# Fitting a minibinder to SufU

The surface covered by this binder belongs to SufU, an Fe-S cluster assembly sulfur transfer protein from Komagataeibacter. It combines a hydrophobic patch on helices, exposed backbone beside cysteine-bearing loops, and a histidine and arginine lying close together. The binder, 68 residues long, meets it with helices 1 and 3.

Target sequence: MAQDDLYRTVVLQRAKVPHYAGPLAEANMQGQGTNPLCGDRVHLHAVVDAQGRIDRIRHETRGCAICAASADLMAEGVTGQEPARIRQIHADLATAVETGRAPEGLGELSAFAPLHRHRSRIRCAMLPWTALIEMLNDDRDR

Starting binder: SPEAKFLKNLLIISIQRFIEFNPENKEAVSVAKKLLEFLYKEGSKLSPEELEKLIDEFERFRARVENQ

Here is the predicted structure of the unmutated complex.
């Protein structure tokens, strides 16, 4: 069975049944991102602790299935992580979608590597990550 | 082909999400449901290139509805 079938299954499953969707009443950080070319929109709600770790994060995503799956997998992958690790994951994902080769340790996010063959869809996968990095940059200025 | 099947399922899920998020816009929902019905009936006959074009057209439609 081809690894393409694995990535398709993960993407479709998380787009259809997200695990980290919704608002988060106790959030102390907010982020957002939009892609006017395809109409994708992401809102992030996070609890960030005193050490800068993401304790909890949820997303409200309006957009294509790839954007929804990326936001949900992002939320899972960054929970409990500090900004330096999050920035590393973001860079590794960017490498995977640009080259088709996922760096070691990317986990289920490697499911997006085949997008290198669908270049117009790469921005859908990266939008939640752009929103998250910008949110974290704003926290740094506090 | 596996590529066409993936693109078709991706579009189907994107349309279903659009309907879920826009229940008050009856005209837009009606258009989206007709596209969904077309995909269930004829979607397996479409090439990857035809599906990419249809996805682009749907995304433009969605952007008009949701970004107004």

All structures and outcomes here are computed predictions, so real binding may differ. Each mutant carries substitutions in the binder and is compared with the template, the best design so far.

## Mutant 1

Q: Is p.Phe6Tyr + p.Phe21His predicted to be a stronger binder, a weaker one, or unchanged?

A: Much stronger in the prediction, and it becomes the template. On helix 1, Tyr6 keeps phenylalanine's packing against target Arg8 and Leu12. His21 still rests on target Arg62 and adds a backbone hydrogen bond to it. More polar rings may suit these arginine-flanked sites, but neither substitution can be credited alone.

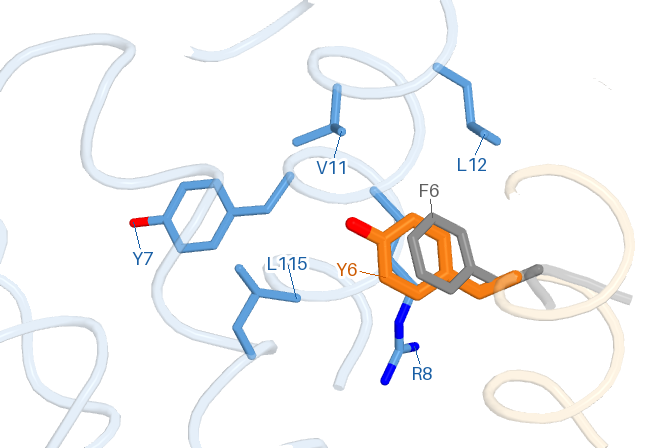
The p.Phe6Tyr site, with the old side chain gray, the new one orange, and target residues including Arg8, Val11 and Leu12 blue. Here and below, any dashes link polar atoms that lie close in one sampled model; the discussion ignores those that don't recur across predictions.

## Mutant 2

Q: Where does p.Ile55Asn + p.Glu59Arg stand against the template in predicted binding?

A: Far behind, with no reliable bound arrangement. In the template's helix 3, Ile55 lies against target Arg121, while Glu59 forms a salt bridge with that arginine and touches target Cys38. Losing hydrophobic support and bringing in a like charge could both hurt.

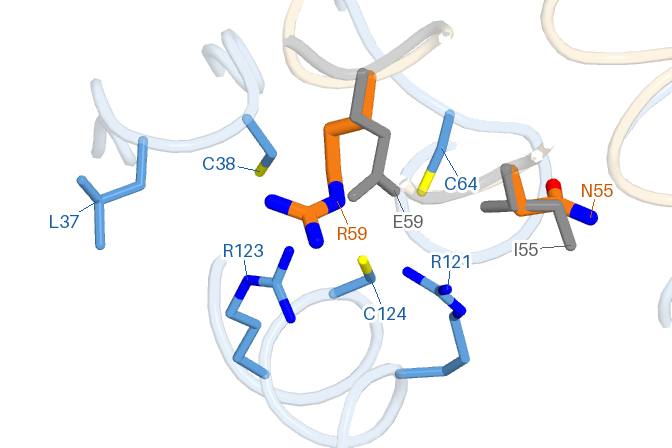
p.Ile55Asn + p.Glu59Arg overlaid on the template's pose, near target Cys38 and Arg121.

## Mutant 3

Q: Do the predictions give p.Arg17Lys + p.Glu52Val priority among binders to make?

A: No, expected binding falls sharply. Arg17 on helix 1 hydrogen-bonds to target Thr61 and Gly63, whereas Lys17 turns to the backbone of target Lys16. Val52 on helix 3 touches target His118 but loses glutamate's hydrogen bond to it and salt bridge to target Arg121. Binder Glu59 loses its bridge too, so a looser hold on that arginine may contribute.

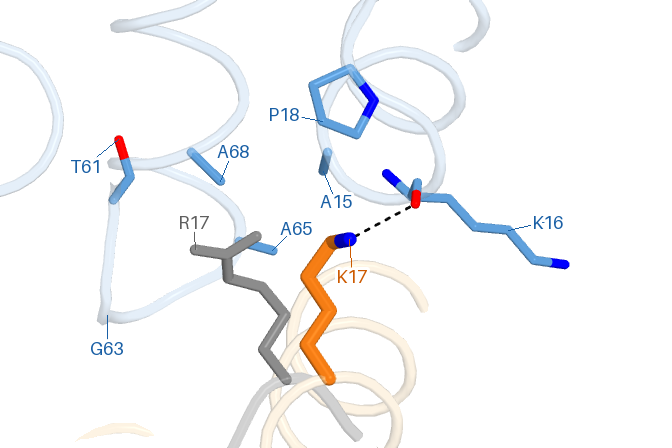
p.Arg17Lys beside target Lys16, Thr61 and Gly63.

## Mutant 4

Q: Would p.Glu52Trp count as affinity maturation in the model?

A: Yes, predicted affinity improves, and this becomes the template. Trp52 gives up the salt bridge but still hydrogen-bonds to target His118, and its broad ring lies against target Leu115, His118 and Arg121. The added packing plausibly outweighs the lost charge pair.

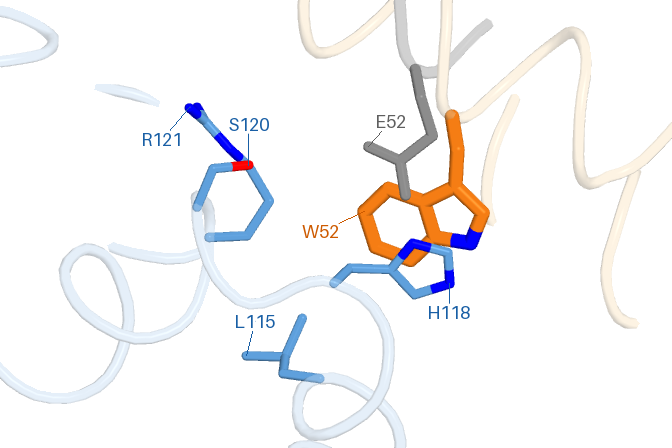
p.Glu52Trp among target Leu115, His118 and Arg121.

## Mutant 5

Q: How does computed binding shift, if at all, with p.Trp52Asn + p.Glu59His + p.Arg62Met + p.Glu66Ala?

A: It shifts upward, and all four helix 3 substitutions carry forward. Asn52 lets go of target Leu115 but hydrogen-bonds to target Arg121 through both side chain and backbone. His59 removes a negative charge near target Asp40 and nestles against target Cys38, Cys64 and Arg121.

Met62 trades polar bonds with target Cys38 and Asp40 for packing against target Cys64. Ala66 touches target Gly39, whereas Glu66 pairs with the binder's own Arg62. The cysteine loops may prefer uncharged partners, although no substitution is isolated.

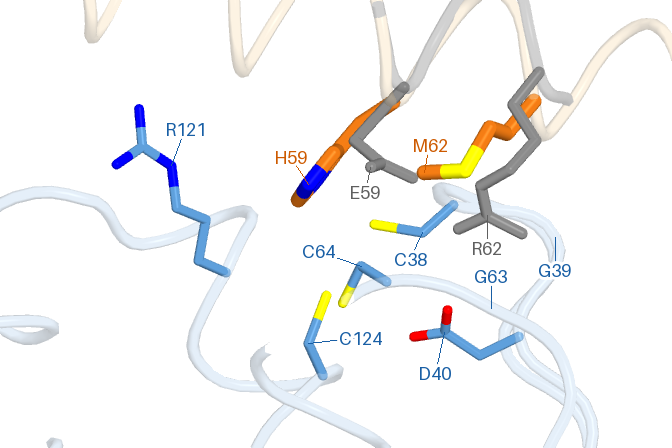
p.Glu59His + p.Arg62Met facing target Cys38, Asp40, Cys64 and Arg121.

## Mutant 6

Q: Which predicted bin fits p.Asn9Lys + p.Leu10Lys + p.Asn22Pro + p.Ile55Tyr: stronger, weaker or unchanged?

A: Much weaker, and the model cannot place it with confidence. In the template, Asn9 and Leu10 touch target Leu12, Leu10 also meets target Ile66, and Ile55 supports target Arg121. Loop residue Asn22 has no steady partner. Burying lysine's charge at position 10 is a likely cost, though the other substitutions may share the blame.

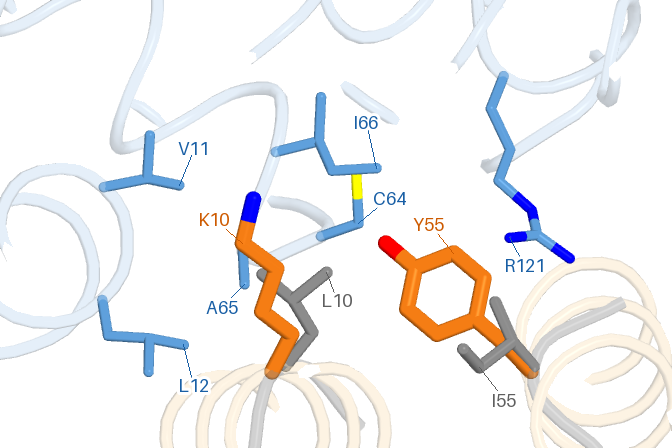
p.Leu10Lys + p.Ile55Tyr overlaid on the template's pose, near target Leu12, Ile66 and Arg121.

## Mutant 7

Q: Is p.Tyr6Phe + p.Ser14Asp + p.Glu20Gly + p.Asn52Glu ahead of, behind or level with the template in modelled binding?

A: Far behind. Phe6 keeps tyrosine's contacts, and Asp14, like serine, touches target Cys64 and bonds to the backbone of target Ala65. Glu52 hydrogen-bonds to target His118 but loses asparagine's hold on target Arg121. Position 20 has no steady contact either way. Besides the lost bonds, a partly buried aspartate or a helix-loosening glycine could matter.

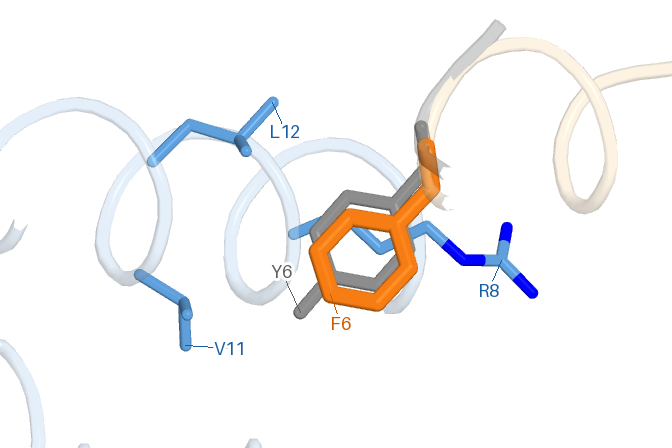
p.Tyr6Phe beside target Arg8, Val11 and Leu12.

## Mutant 8

Q: Should p.Arg17Ala be prioritized on its predicted binding?

A: There is no particular reason, as expected binding is about the same, and the template stays. Ala17 only grazes target Gly63, giving up hydrogen bonds to target Thr61 and Gly63 and packing against target Ala68. Those contacts apparently bring little net benefit, perhaps because ordering and desolvating arginine is costly. Their loss alone probably does not explain mutant 3.

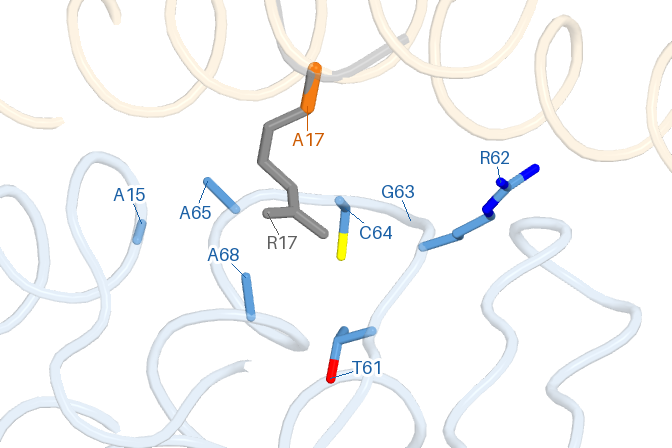
p.Arg17Ala near target Thr61, Gly63 and Ala68.

## Mutant 9

Q: Is p.Val31Ile expected to mature affinity?

A: No, predicted affinity stays about flat, and valine is kept. Position 31 on helix 2 makes no lasting target contact with either side chain, so the extra carbon presumably has little to act on.

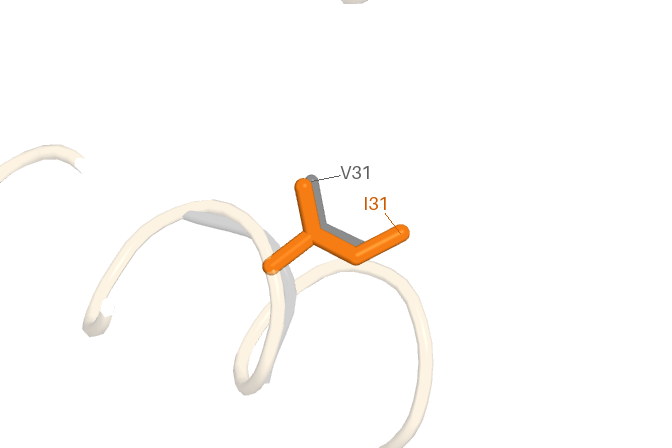
p.Val31Ile, with no target residue close enough to draw.

## Mutant 10

Q: Does modelled binding move with p.Asn52Asp?

A: Hardly at all, so Asn52 remains. Asp52 keeps the contact with target His118 and the backbone hydrogen bond to target Arg121, while its side chain now forms a salt bridge with that arginine. Binder His59 stops touching the same arginine. The added charge seems to offer no net advantage.

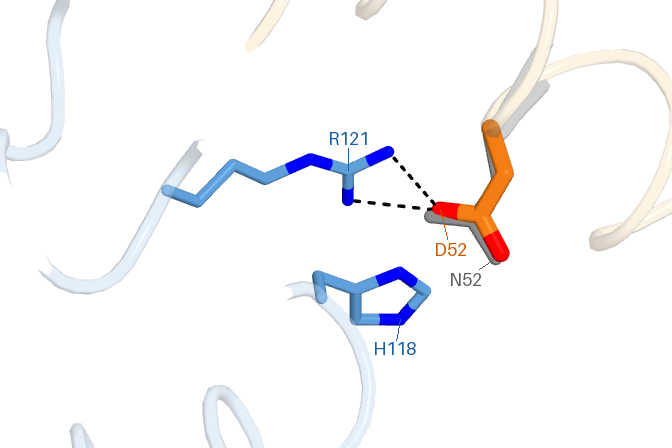
p.Asn52Asp beside target His118 and Arg121.

## Mutant 11

Q: Does the model sort p.Ile55Ala + p.Met62Tyr + p.Ala63Asp + p.Asn67Ser as stronger, weaker or unchanged?

A: It predicts a much weaker binder. Ala55 scarcely reaches target Arg121, and binder Asn52 loses its backbone bond there. Tyr62 leaves target Cys64 to bond with target Gly63, Asp63 moves from target Cys38 to Gly39, and Ser67 loses a faint contact with target Pro36. Poorer packing around the arginine and both cysteines is a plausible joint cause.

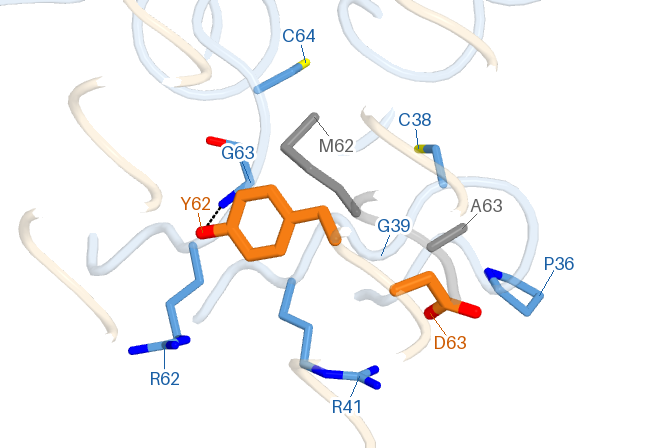
p.Met62Tyr + p.Ala63Asp near target Cys38, Gly39, Gly63 and Cys64.

## Mutant 12

Q: How does p.Asn52Thr + p.Asp56Trp + p.Met62Glu + p.Ala63Trp compare with the template in computed binding?

A: It trails by a wide margin, and no dependable complex emerges. In the template, Asn52 hydrogen-bonds to target Arg121 and Asp56 forms a salt bridge with it, while Met62 and Ala63 cover target Cys64 and Cys38. Removing the bridge and pushing charge and bulk toward the cysteines may together unseat helix 3.

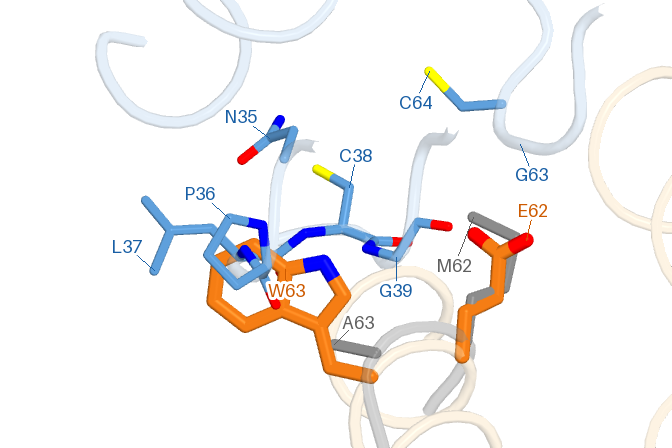
p.Met62Glu + p.Ala63Trp overlaid on the template's pose, near target Cys38, Gly39 and Cys64.

## Mutant 13

Q: Going by prediction, does p.Tyr6His + p.Arg17Tyr deserve priority?

A: No, expected binding drops steeply, and the binder's placement is uncertain. Histidine offers less hydrophobic surface where Tyr6 covers target Arg8, Val11 and Leu12. Since position 17 tolerates alanine, any harm from tyrosine there more likely reflects crowding near target Thr61 and Gly63 than lost bonds. The two effects cannot be separated.

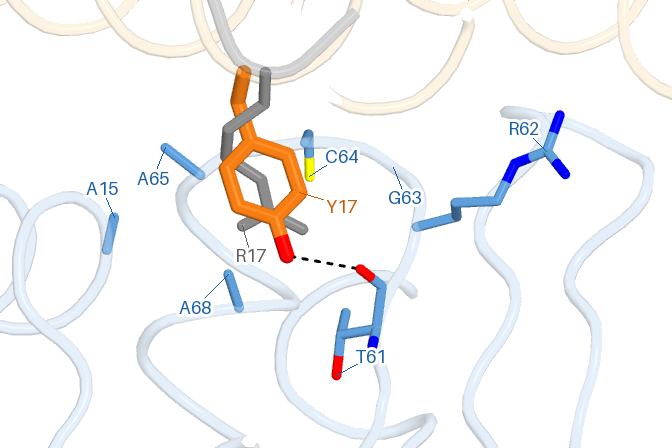
p.Arg17Tyr near target Thr61, Gly63 and Ala68.

## Mutant 14

Q: Does p.His21Gln qualify as a predicted affinity-maturing substitution?

A: No, computed affinity is essentially flat, and His21 stays. Gln21 preserves histidine's contacts with target Arg62 and adds hydrogen bonds to the backbone of target Thr61 and Gly63. Binder Asn22 also gains a bond to target Arg62. These may merely replace bonds to water.

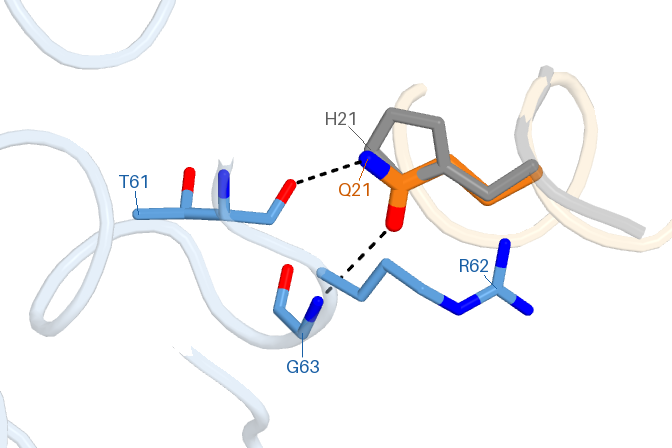
p.His21Gln beside target Thr61, Arg62 and Gly63.

## Mutant 15

Q: Which way, if any, does predicted binding shift with p.Pro2Gln?

A: It shows no clear shift, and the template stands. At the start of helix 1, proline and glutamine both just brush target Asp5 and Arg8, probably too lightly to matter.

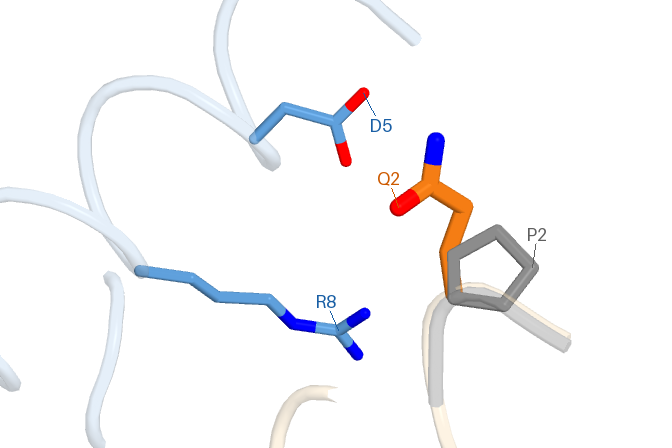
p.Pro2Gln near target Asp5 and Arg8.

## Mutant 16

Q: Is p.Pro2Val modelled as stronger, weaker or unchanged?

A: About unchanged, so proline is kept. Valine skims target Asp5 and Arg8 as proline does, suggesting that this edge rewards a hydrophobic side chain no more than a polar one.

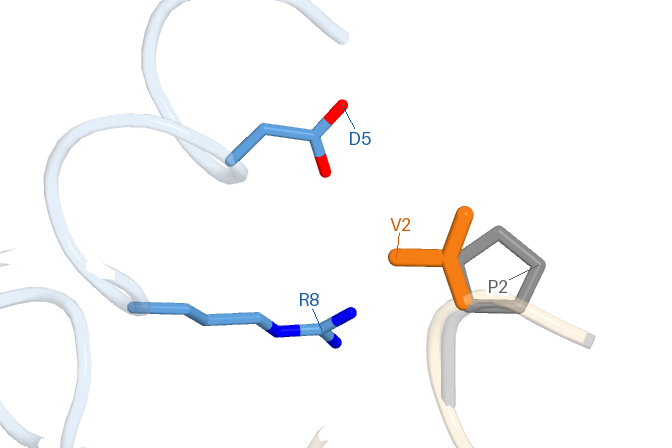
p.Pro2Val near target Asp5 and Arg8.

## What the target wants

The best design is mutant 5, predicted to bind far better than the start, from which it differs by p.Phe6Tyr + p.Phe21His + p.Glu52Asn + p.Glu59His + p.Arg62Met + p.Glu66Ala.

Final binder: SPEAKYLKNLLIISIQRFIEHNPENKEAVSVAKKLLEFLYKEGSKLSPEELNKLIDEFHRFMARVANQ

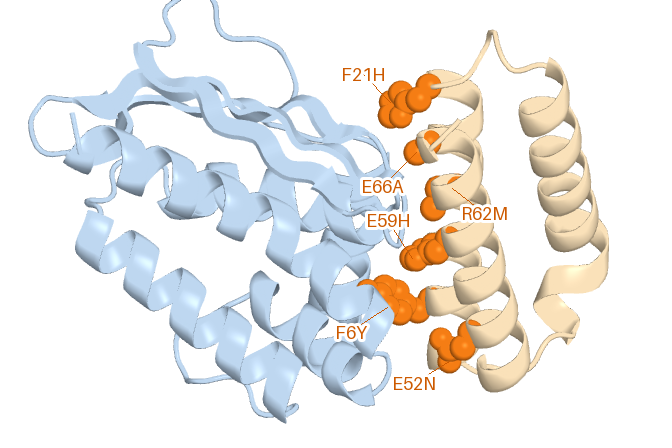
The final complex, with the target pale blue, the binder pale orange and side chains that differ from the start as orange spheres.

On binder helix 1, the predictions favor aromatic and aliphatic cover from Tyr6, Leu10 and Ile13 around target Leu12. Small, neutral Ser14 bonds to the backbone of target Ala65, and histidine or glutamine at position 21 suits target Arg62. Position 17 accepts arginine or alanine, and the substitutions tried at 2 and 31 make little difference.

On helix 3, they favor surrounding target Arg121 with asparagine or aspartate at 52, hydrophobic Ile55 and acidic Asp56. The target's cysteine loops are best served by the binder's largely uncharged set of His59, Met62, Ala63 and Ala66.

The predictions disfavor designs with charge at binder positions 10 or 14, a bulky ring at 17, arginine at 59, a replacement for Ile55, or acids and large rings at 62 and 63. Each warning comes from combined substitutions, so the cost of any single one remains an inference.